# Reading a minibinder's interface with a fungal thioesterase domain

A phenylalanine on one of the target's strands offered its backbone for pairing, and the starting minibinder laid a strand of its own alongside. The target was a thioesterase domain-containing protein from Mycosphaerellales.

Target sequence: MIPPGESFLEKYRAVITKPDFEKASPEDRIKSMLAIKAPHDQRLFSQFGEEDVKLISFTKLSDSTCSAVFKFKVEKFYCNLSGNLHGGAQALFYDMLTSFAMQGIGASGFWINGGVSRTLDVTYLRPAPEGTEVLCEVEVMSTGKTLSFHRGIMRRADTGAIISVGKHDKAAVMIKPGYDKPSKL

Starting binder: YELELDPSQRALWLKKDGKVVGLAVLRAETRRYTPRQEGDKLYVAQKDADGKELVEAVFNLADVNS

Predicted structure:
């Protein structure tokens, strides 16, 4: 049971409904999302944040497309049994980081339901040992009324070598006031 | 800090003491830029024919060292 006021969704709503959120720069909106702390909400999405990644740069590509580059260090928690960044952790990072980047195009209400994933596809090219610094570029490539298309590339910061590439397609869901409820997972 | 442009990959690499600490994606048409720092943000901008600044990318310098 999550105490009243302690759910991620409640904290998220407090952030996006502040008057200054819509006036904030795209990069500051993304950072505000990463900074949300919900220690009593034990769900996966609620525990992923600025302790896991840092926003390094933001690029506006068009009115509806952008790129954001995040950085993280491969910590033991995210490693497979061979001591390399787990393939499932890479998929998690692509899922989360492409979603955070959508704040860069002004889709503030979109995030409450976040849409749902239609595809999440990762191609693994090179291992990344524990301790590796990773630059993860994500791009919001296309955003329509009901569908969005994203891609990502993880690179070793030290060599620029590609670790993996990802694709993430999402479908928007409609949110009505008062109907937002926690997932039944 | 040093910036290194790689237009073939639409990449602008941010280095400190020879070490890559950041990356920004550039629009394909970007070939020239003027960096400008305000506090912990490094803006990558061009100027149009009228001298107006067009910001294309921003680095969060506070976060590149973490």
């Amino acid at each position: 049971m999550i105490p009243p006021g302690e759910s991620f969704l409640e904290k998220y709503r407090a952030v996006i409904t502040k008057p200054d959120f819509e006036k904030a720069s795209p990069e500051d909106r993304i950072k505000s999302m990463l900074a949300i702390k919900a220690p009593h909400d034990q769900r996966l999405f609620s525990q992923f944040g600025e302790e896991d990644v840092k926003l390094i740069s933001f690029t506006k590509l068009s009115d509806s497309t952008c790129s954001a580059v995040f950085k993280f260090k491969v910590e033991k928690f995210y490693c497979n049994l061979s001591g390399n960044l787990h393939g499932g952790a890479q998929a998690l990072f692509y899922d989360m980081l492409t979603s955070f980047a959508m704040q860069g195009i002004g889709a503030s209400g979109f995030w409450i339901n976040g849409g749902v994933s239609r595809t999440l596809d990762v191609t693994y090219l090179r291992p990344a040992p524990e301790g590796t610094e990773v630059l993860c570029e994500v791009e919001v490539m296309s955003t329509g009324k009901t569908l969005s298309f994203h891609r990502g590339i993880m690179r070793r910061a030290d060599t620029g070598a590609i670790i993996s590439v990802g694709k993430h397609d999402k479908a928007a869901v409609m949110i009505k006031p008062g109907y937002d409820k926690p997932s039944k997972l | 800090y040093e910036l290194e442009l790689d237009p073939s990959q639409r990449a602008l690499w941010l280095k400190k003491d020879g070490k890559v600490v950041g990356l920004a994606v550039l629009r394909a048409e970007t070939r020239r830029y003027t960096p400008r720092q305000e506090g912990d943000k490094l803006y990558v901008a061009q100027k149009d024919a009228d001298g107006k600044e067009l910001v294309e990318a921003v680095f969060n310098l506070a976060d590149v060292n973490s």

All structures and binding effects described here were computed by a prediction model, and none was measured at the bench.

Binder V58 and N60 paired, backbone to backbone, with that phenylalanine, target F58, and with target I56. On another strand, binder L23 and V25 rested against target V69, S67 and E137. Each step made one or more swaps in the reference, the best design up to that point.

## The binder's tail and contact strands

The first step was G22L+S66D. Binder G22 grazed target I56 and L135, while the binder's terminal S66 leaned on target K54. Put simply, the pair was predicted to make the binder stick far less tightly, and it was dropped. The model could not place the variant reliably, and neither swap could be blamed alone.

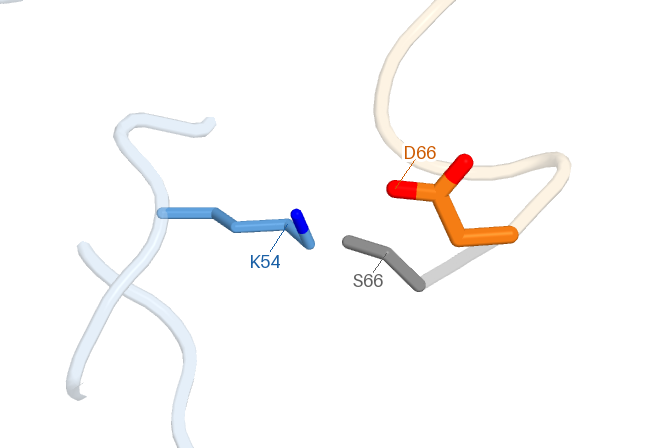
S66D near target K54, with the old side chain gray, the new one orange and target residues blue. These views use one predicted model apiece and draw its polar contacts as dashes; the discussion ignores those that don't recur across predictions.

Next came V64I, in the binder's helix, where valine packed against target I56 and made a backbone hydrogen bond to target K71. For predicted binding, the swap was harmful, so valine stayed. Isoleucine kept those contacts, but binder V21, R27 and S66 lost theirs, suggesting that the extra bulk nudged the binder out of position.

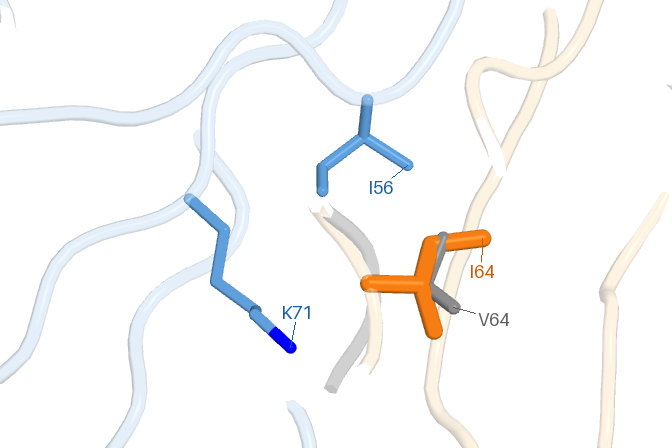
V64I beside target I56 and K71.

F59Y added a hydroxyl to a ring on the binder's pairing strand that lay against target S57. The variant was predicted to bind far worse and was discarded. No dependable pose emerged, so it was only a guess that the hydroxyl lacked room or a polar partner.

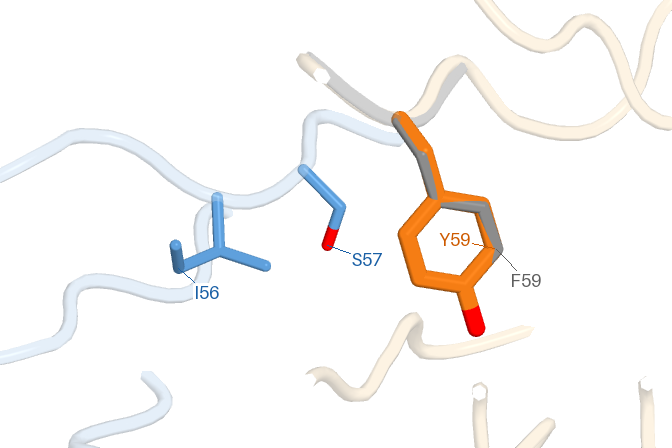
F59Y with target I56 and S57.

W13R+A57H changed strand residues with only glancing contacts: binder W13 with target L135, R155 and G160, and binder A57 with target F58 and T59. Relative to the reference, modelled binding persisted about unchanged, and neither swap was kept. The arginine found no lasting partner, while the histidine packed against target T59 and hydrogen-bonded to it. Gains, including a salt bridge from binder R27 to target E139, may have been offset by backbone bonds lost at binder V21 and V25.

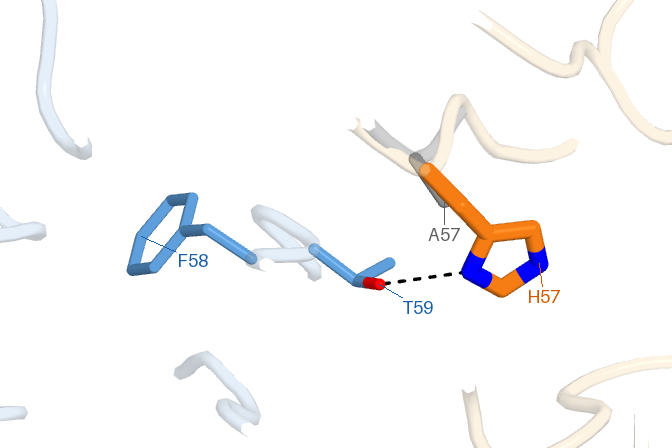
A57H next to target F58 and T59.

V55A shortened a residue on the binder's pairing strand that had no consistent contact with the target. Put simply, it made the binder stick more tightly in the prediction, and it entered the reference. Alanine only brushed target T59, K60 and L61. Elsewhere, binder Q9 reached target R155 and binder L23 met target L135, although binder V25, N60 and D63 lost contacts. Removing the branched side chain perhaps let the binder settle differently.

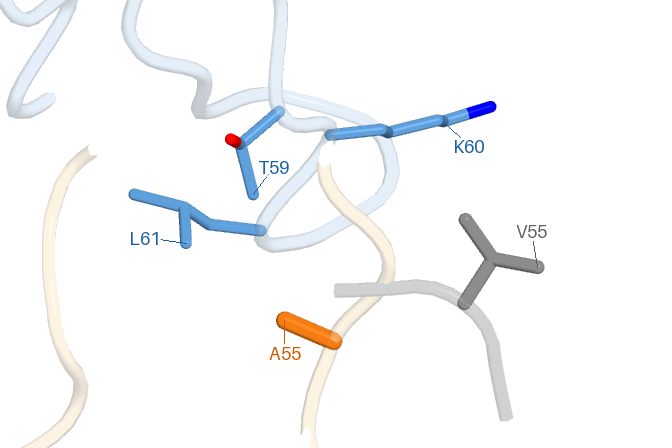
V55A near target T59, K60 and L61, with the old binder laid onto the new pose.

## The target's sheet around L135 and R155

L23K put a charge where the binder's leucine lay on target V69 and L135, its backbone bonded to target S57. For computed binding, this was harmful, and leucine remained. Lysine formed a salt bridge with target E137 but gave up the hydrophobic packing and approached the positive target R155. Those costs probably outweighed the new ion pair.

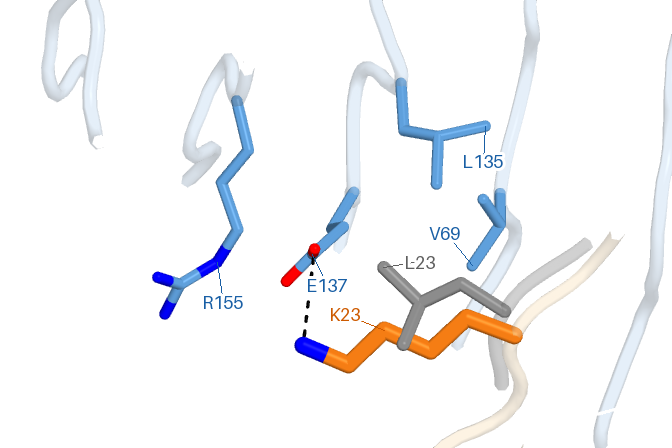
L23K among target V69, L135, E137 and R155.

Q9E altered a binder loop residue that hydrogen-bonded to target R155. The variant was expected to bind about as well and was not adopted. Glutamate kept the backbone bond and made a salt bridge with the arginine. In a loop open to water, a charge pair may be worth little more than a neutral hydrogen bond.

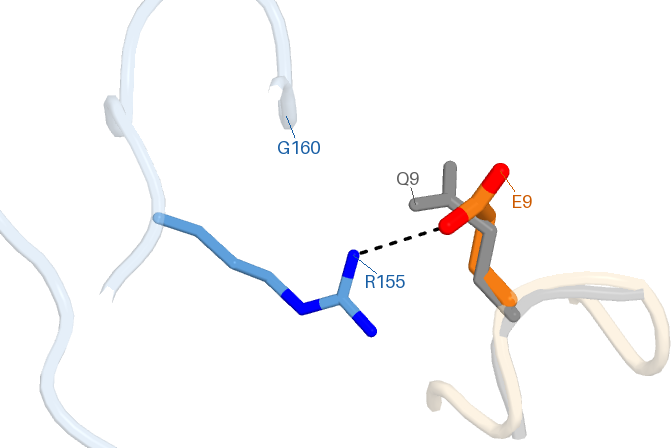
Q9E with target R155 and G160.

L23P returned to the binder leucine covering target V69 and L135. Against the reference, predicted binding deteriorated sharply, and the swap was dropped. Proline retained that packing and the backbone bond to target S57, so its own contacts did not explain the loss. It may have distorted the strand, since binder Q9 and V64 lost hydrogen bonds to target R155 and K71, respectively.

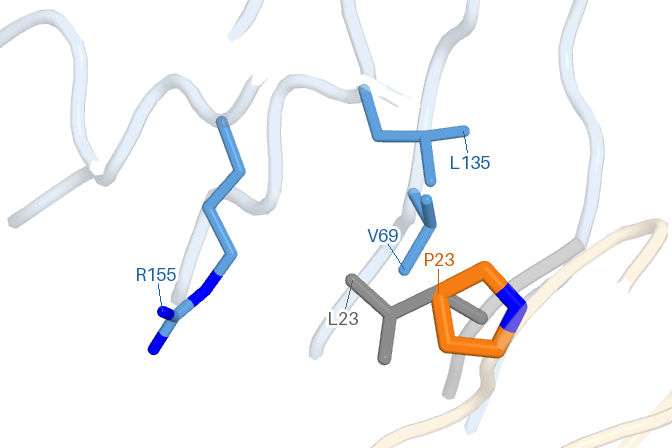
L23P against target V69, L135 and R155.

## The strand edge at target T59

A57S gave a hydroxyl to the binder alanine that skimmed target F58 and T59. Put simply, the binder was now predicted to stick more tightly, and this became the reference. Serine hydrogen-bonded to target T59 with no other contacts changing. Histidine had reached the same partner in W13R+A57H, so serine's advantage may have been making the bond without disturbing its neighbours.

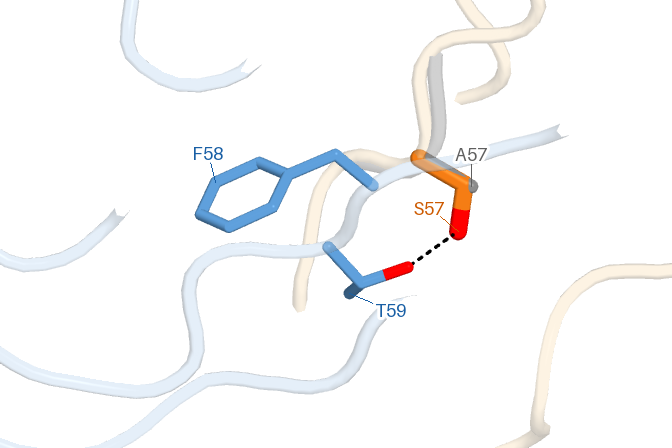
A57S beside target F58 and T59.

A55D replaced the binder alanine lying lightly against target T59, K60 and L61. For modelled binding, the swap was inconsequential, and alanine stayed. Aspartate packed against target T59 while binder R27 left target L61, possibly an even trade. Unlike valine, neither alanine nor aspartate branches at the beta carbon, which may be why both suited this position.

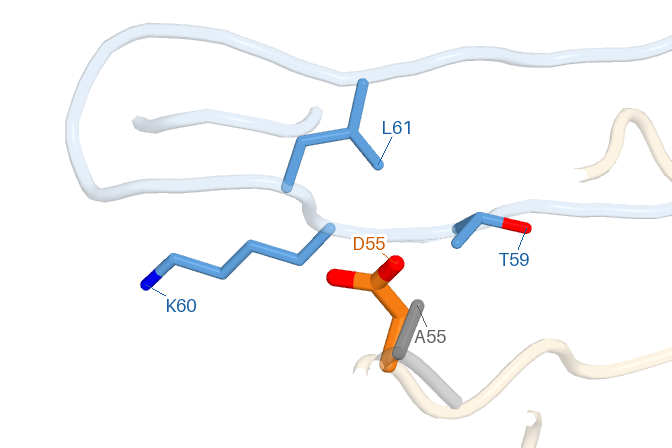
A55D alongside target T59, K60 and L61.

In V21W+E56F, binder V21 had made a backbone bond to target K71, and binder E56 had grazed target F58, T59 and K60. The variant was predicted to bind far worse and was set aside. Tryptophan kept the bond and phenylalanine added backbone pairing with target K60, so the contacts offered no explanation.

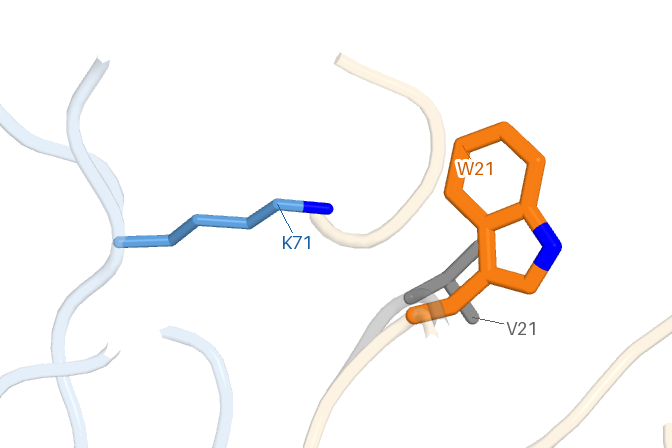
V21W near target K71.

## The sheet face and its charged rim

L23Y+D63A changed the binder leucine, by then touching target V69, L135 and E137, and a binder helix aspartate salt-bridged to target K31. Relative to the reference, predicted binding improved, and both swaps were carried forward. Tyrosine preserved the packing, extended it to target R155, and hydrogen-bonded to target E137 and R155. Alanine gave up the salt bridge for faint contacts, and binder Q9 and V21 lost backbone bonds. A ring with a polar tip plausibly suited this hydrophobic patch bordered by charges, although the step did not separate the swaps.

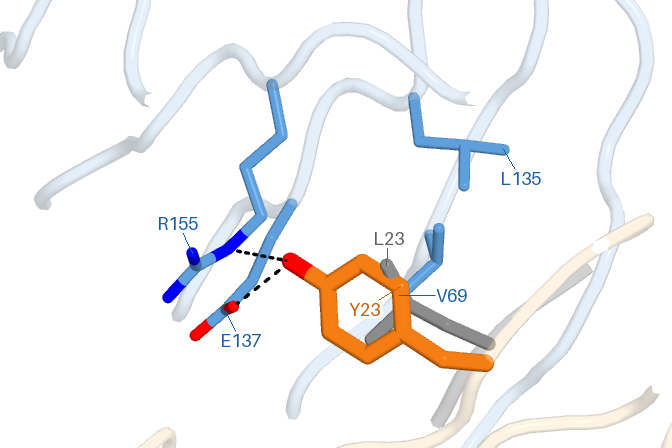
L23Y among target V69, L135, E137 and R155.

G22L+K41S replaced the binder glycine near target I56 and L135, along with a binder lysine that hydrogen-bonded to target S25 and formed salt bridges with target E27 and D28. Put simply, the pair made the binder stick far less tightly in the model, and it was rejected. Leucine pressed against target I56, and serine managed only a hydrogen bond to target E27. Binder Q9 and Y23 also lost hydrogen bonds to target R155. Crowding, lost charge pairing or both could have been responsible.

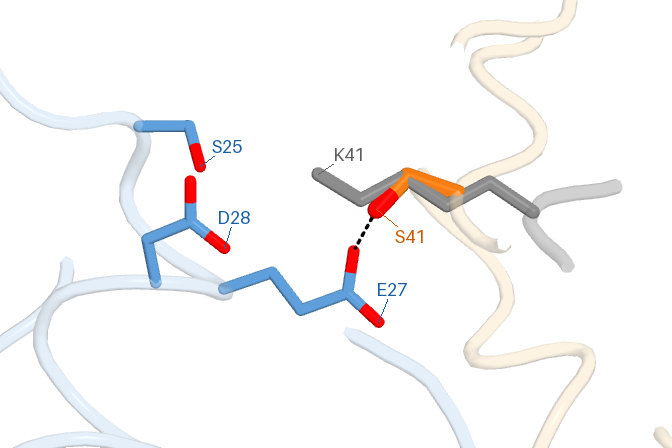
K41S facing target S25, E27 and D28.

Q9Y exchanged the binder glutamine that still hydrogen-bonded to target R155. For predicted binding, the swap was harmful, so glutamine stayed. The new ring scarcely reached the arginine, and binder Y23 lost its bond to it too. Since glutamate had been tolerated, this position seemed to prefer a flexible hydrogen-bond acceptor.

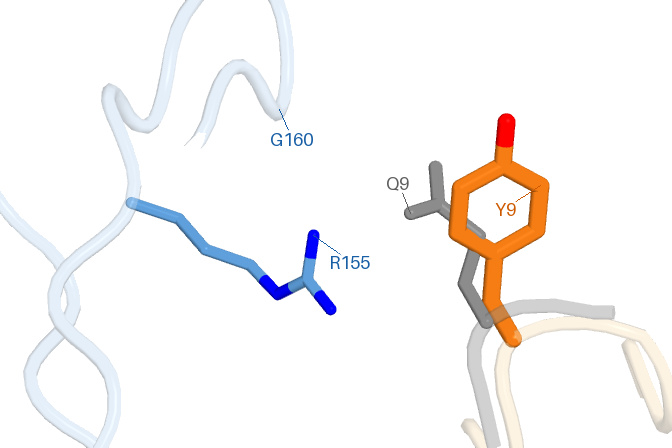
Q9Y with target R155 and G160.

G22A+Y23L added a methyl to the binder glycine beside target I56 and L135 and removed the binder tyrosine bonded to target E137 and R155. The variant was computed to bind far worse and was not kept. Alanine made only slight contact, while leucine held target V69 and L135 but neither charged residue. Losing the tyrosine's bonds probably mattered, though the methyl may also have hurt.

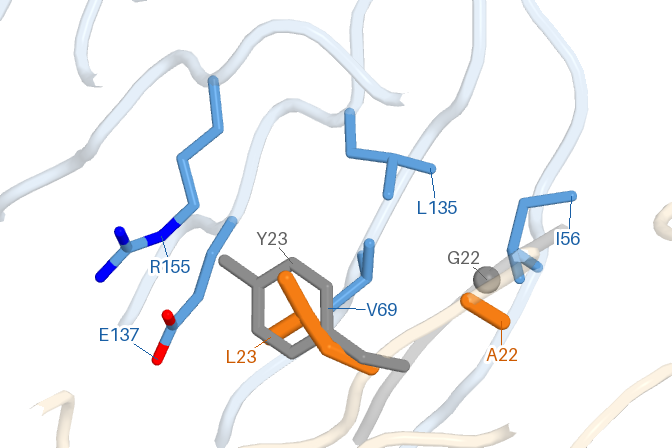
Y23L and G22A with target I56, V69, L135, E137 and R155.

Y23P changed only the binder tyrosine spanning target V69, L135, E137 and R155. Compared with the reference, expected binding deteriorated steeply, and tyrosine stayed. Proline kept the hydrophobic contacts but lost the charged partners, and binder Q9 let go of target R155. As with L23P, strain in the strand was a likely contributor.

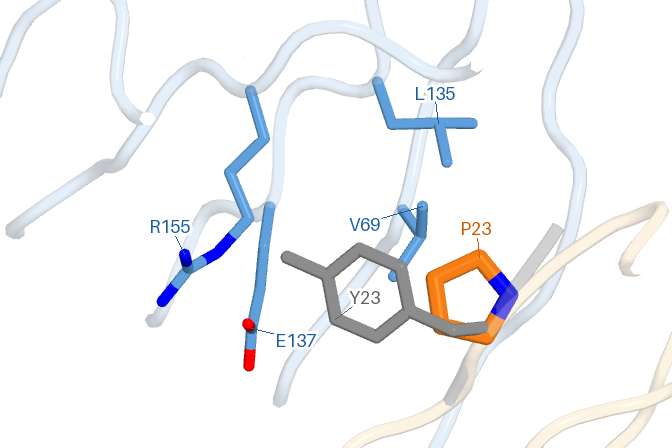
Y23P against target V69, L135, E137 and R155.

G22W+Y23I enlarged the binder glycine next to target I56 and L135 and replaced the same tyrosine over the target's sheet. Put simply, the pair was predicted to make the binder stick far less tightly, and the reference stood. The variant had no trustworthy pose to inspect. Every replacement of binder G22 had fared badly, hinting at tight space, but each had come with another swap.

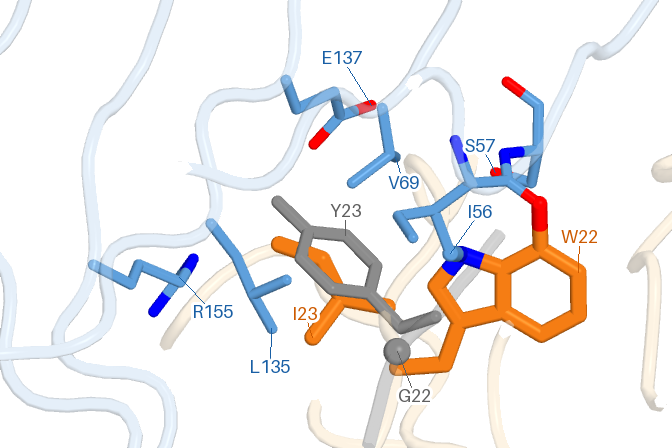
Y23I and G22W with target I56, S57, V69, L135, E137 and R155.

## The interface as a whole

The best design carried L23Y+V55A+A57S+D63A. It was predicted to bind far better than the start, with a confidently modelled interface.

Final binder: YELELDPSQRALWLKKDGKVVGYAVLRAETRRYTPRQEGDKLYVAQKDADGKELAESVFNLAAVNS

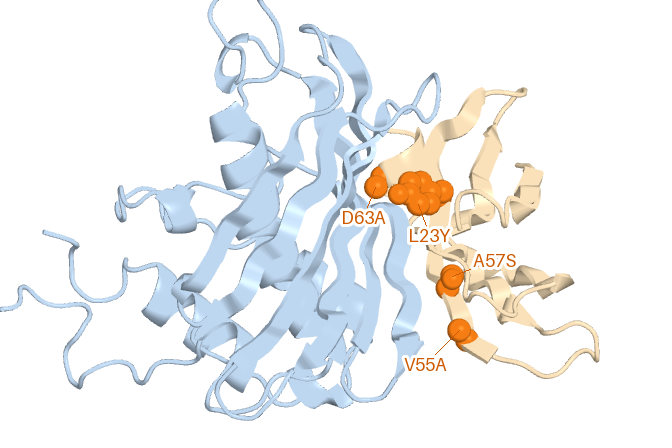
The final complex, with the target pale blue, the binder pale orange and side chains that differ from the start as orange spheres.

The predictions favored a binder that paired its V58 and N60 backbones with the target's strand, supported by phenylalanine at binder position 59 and valine at 64. Along that edge, they preferred serine at binder 57 to reach target T59, and alanine or aspartate over valine at binder 55. Over the sheet, the favored design used tyrosine at binder 23 to cover target V69 and L135 while bonding to target E137 and R155, helped by a flexible acceptor at binder 9. It also retained binder G22, and binder K41 opposite target E27 and D28, though neither was tested alone.

The binder changes to avoid, by these predictions, were proline or lysine at 23, tyrosine at 9 or 59, isoleucine at 64, and large aromatics at 21 and 56 together. New polar contacts appeared most useful where they left the existing packing intact.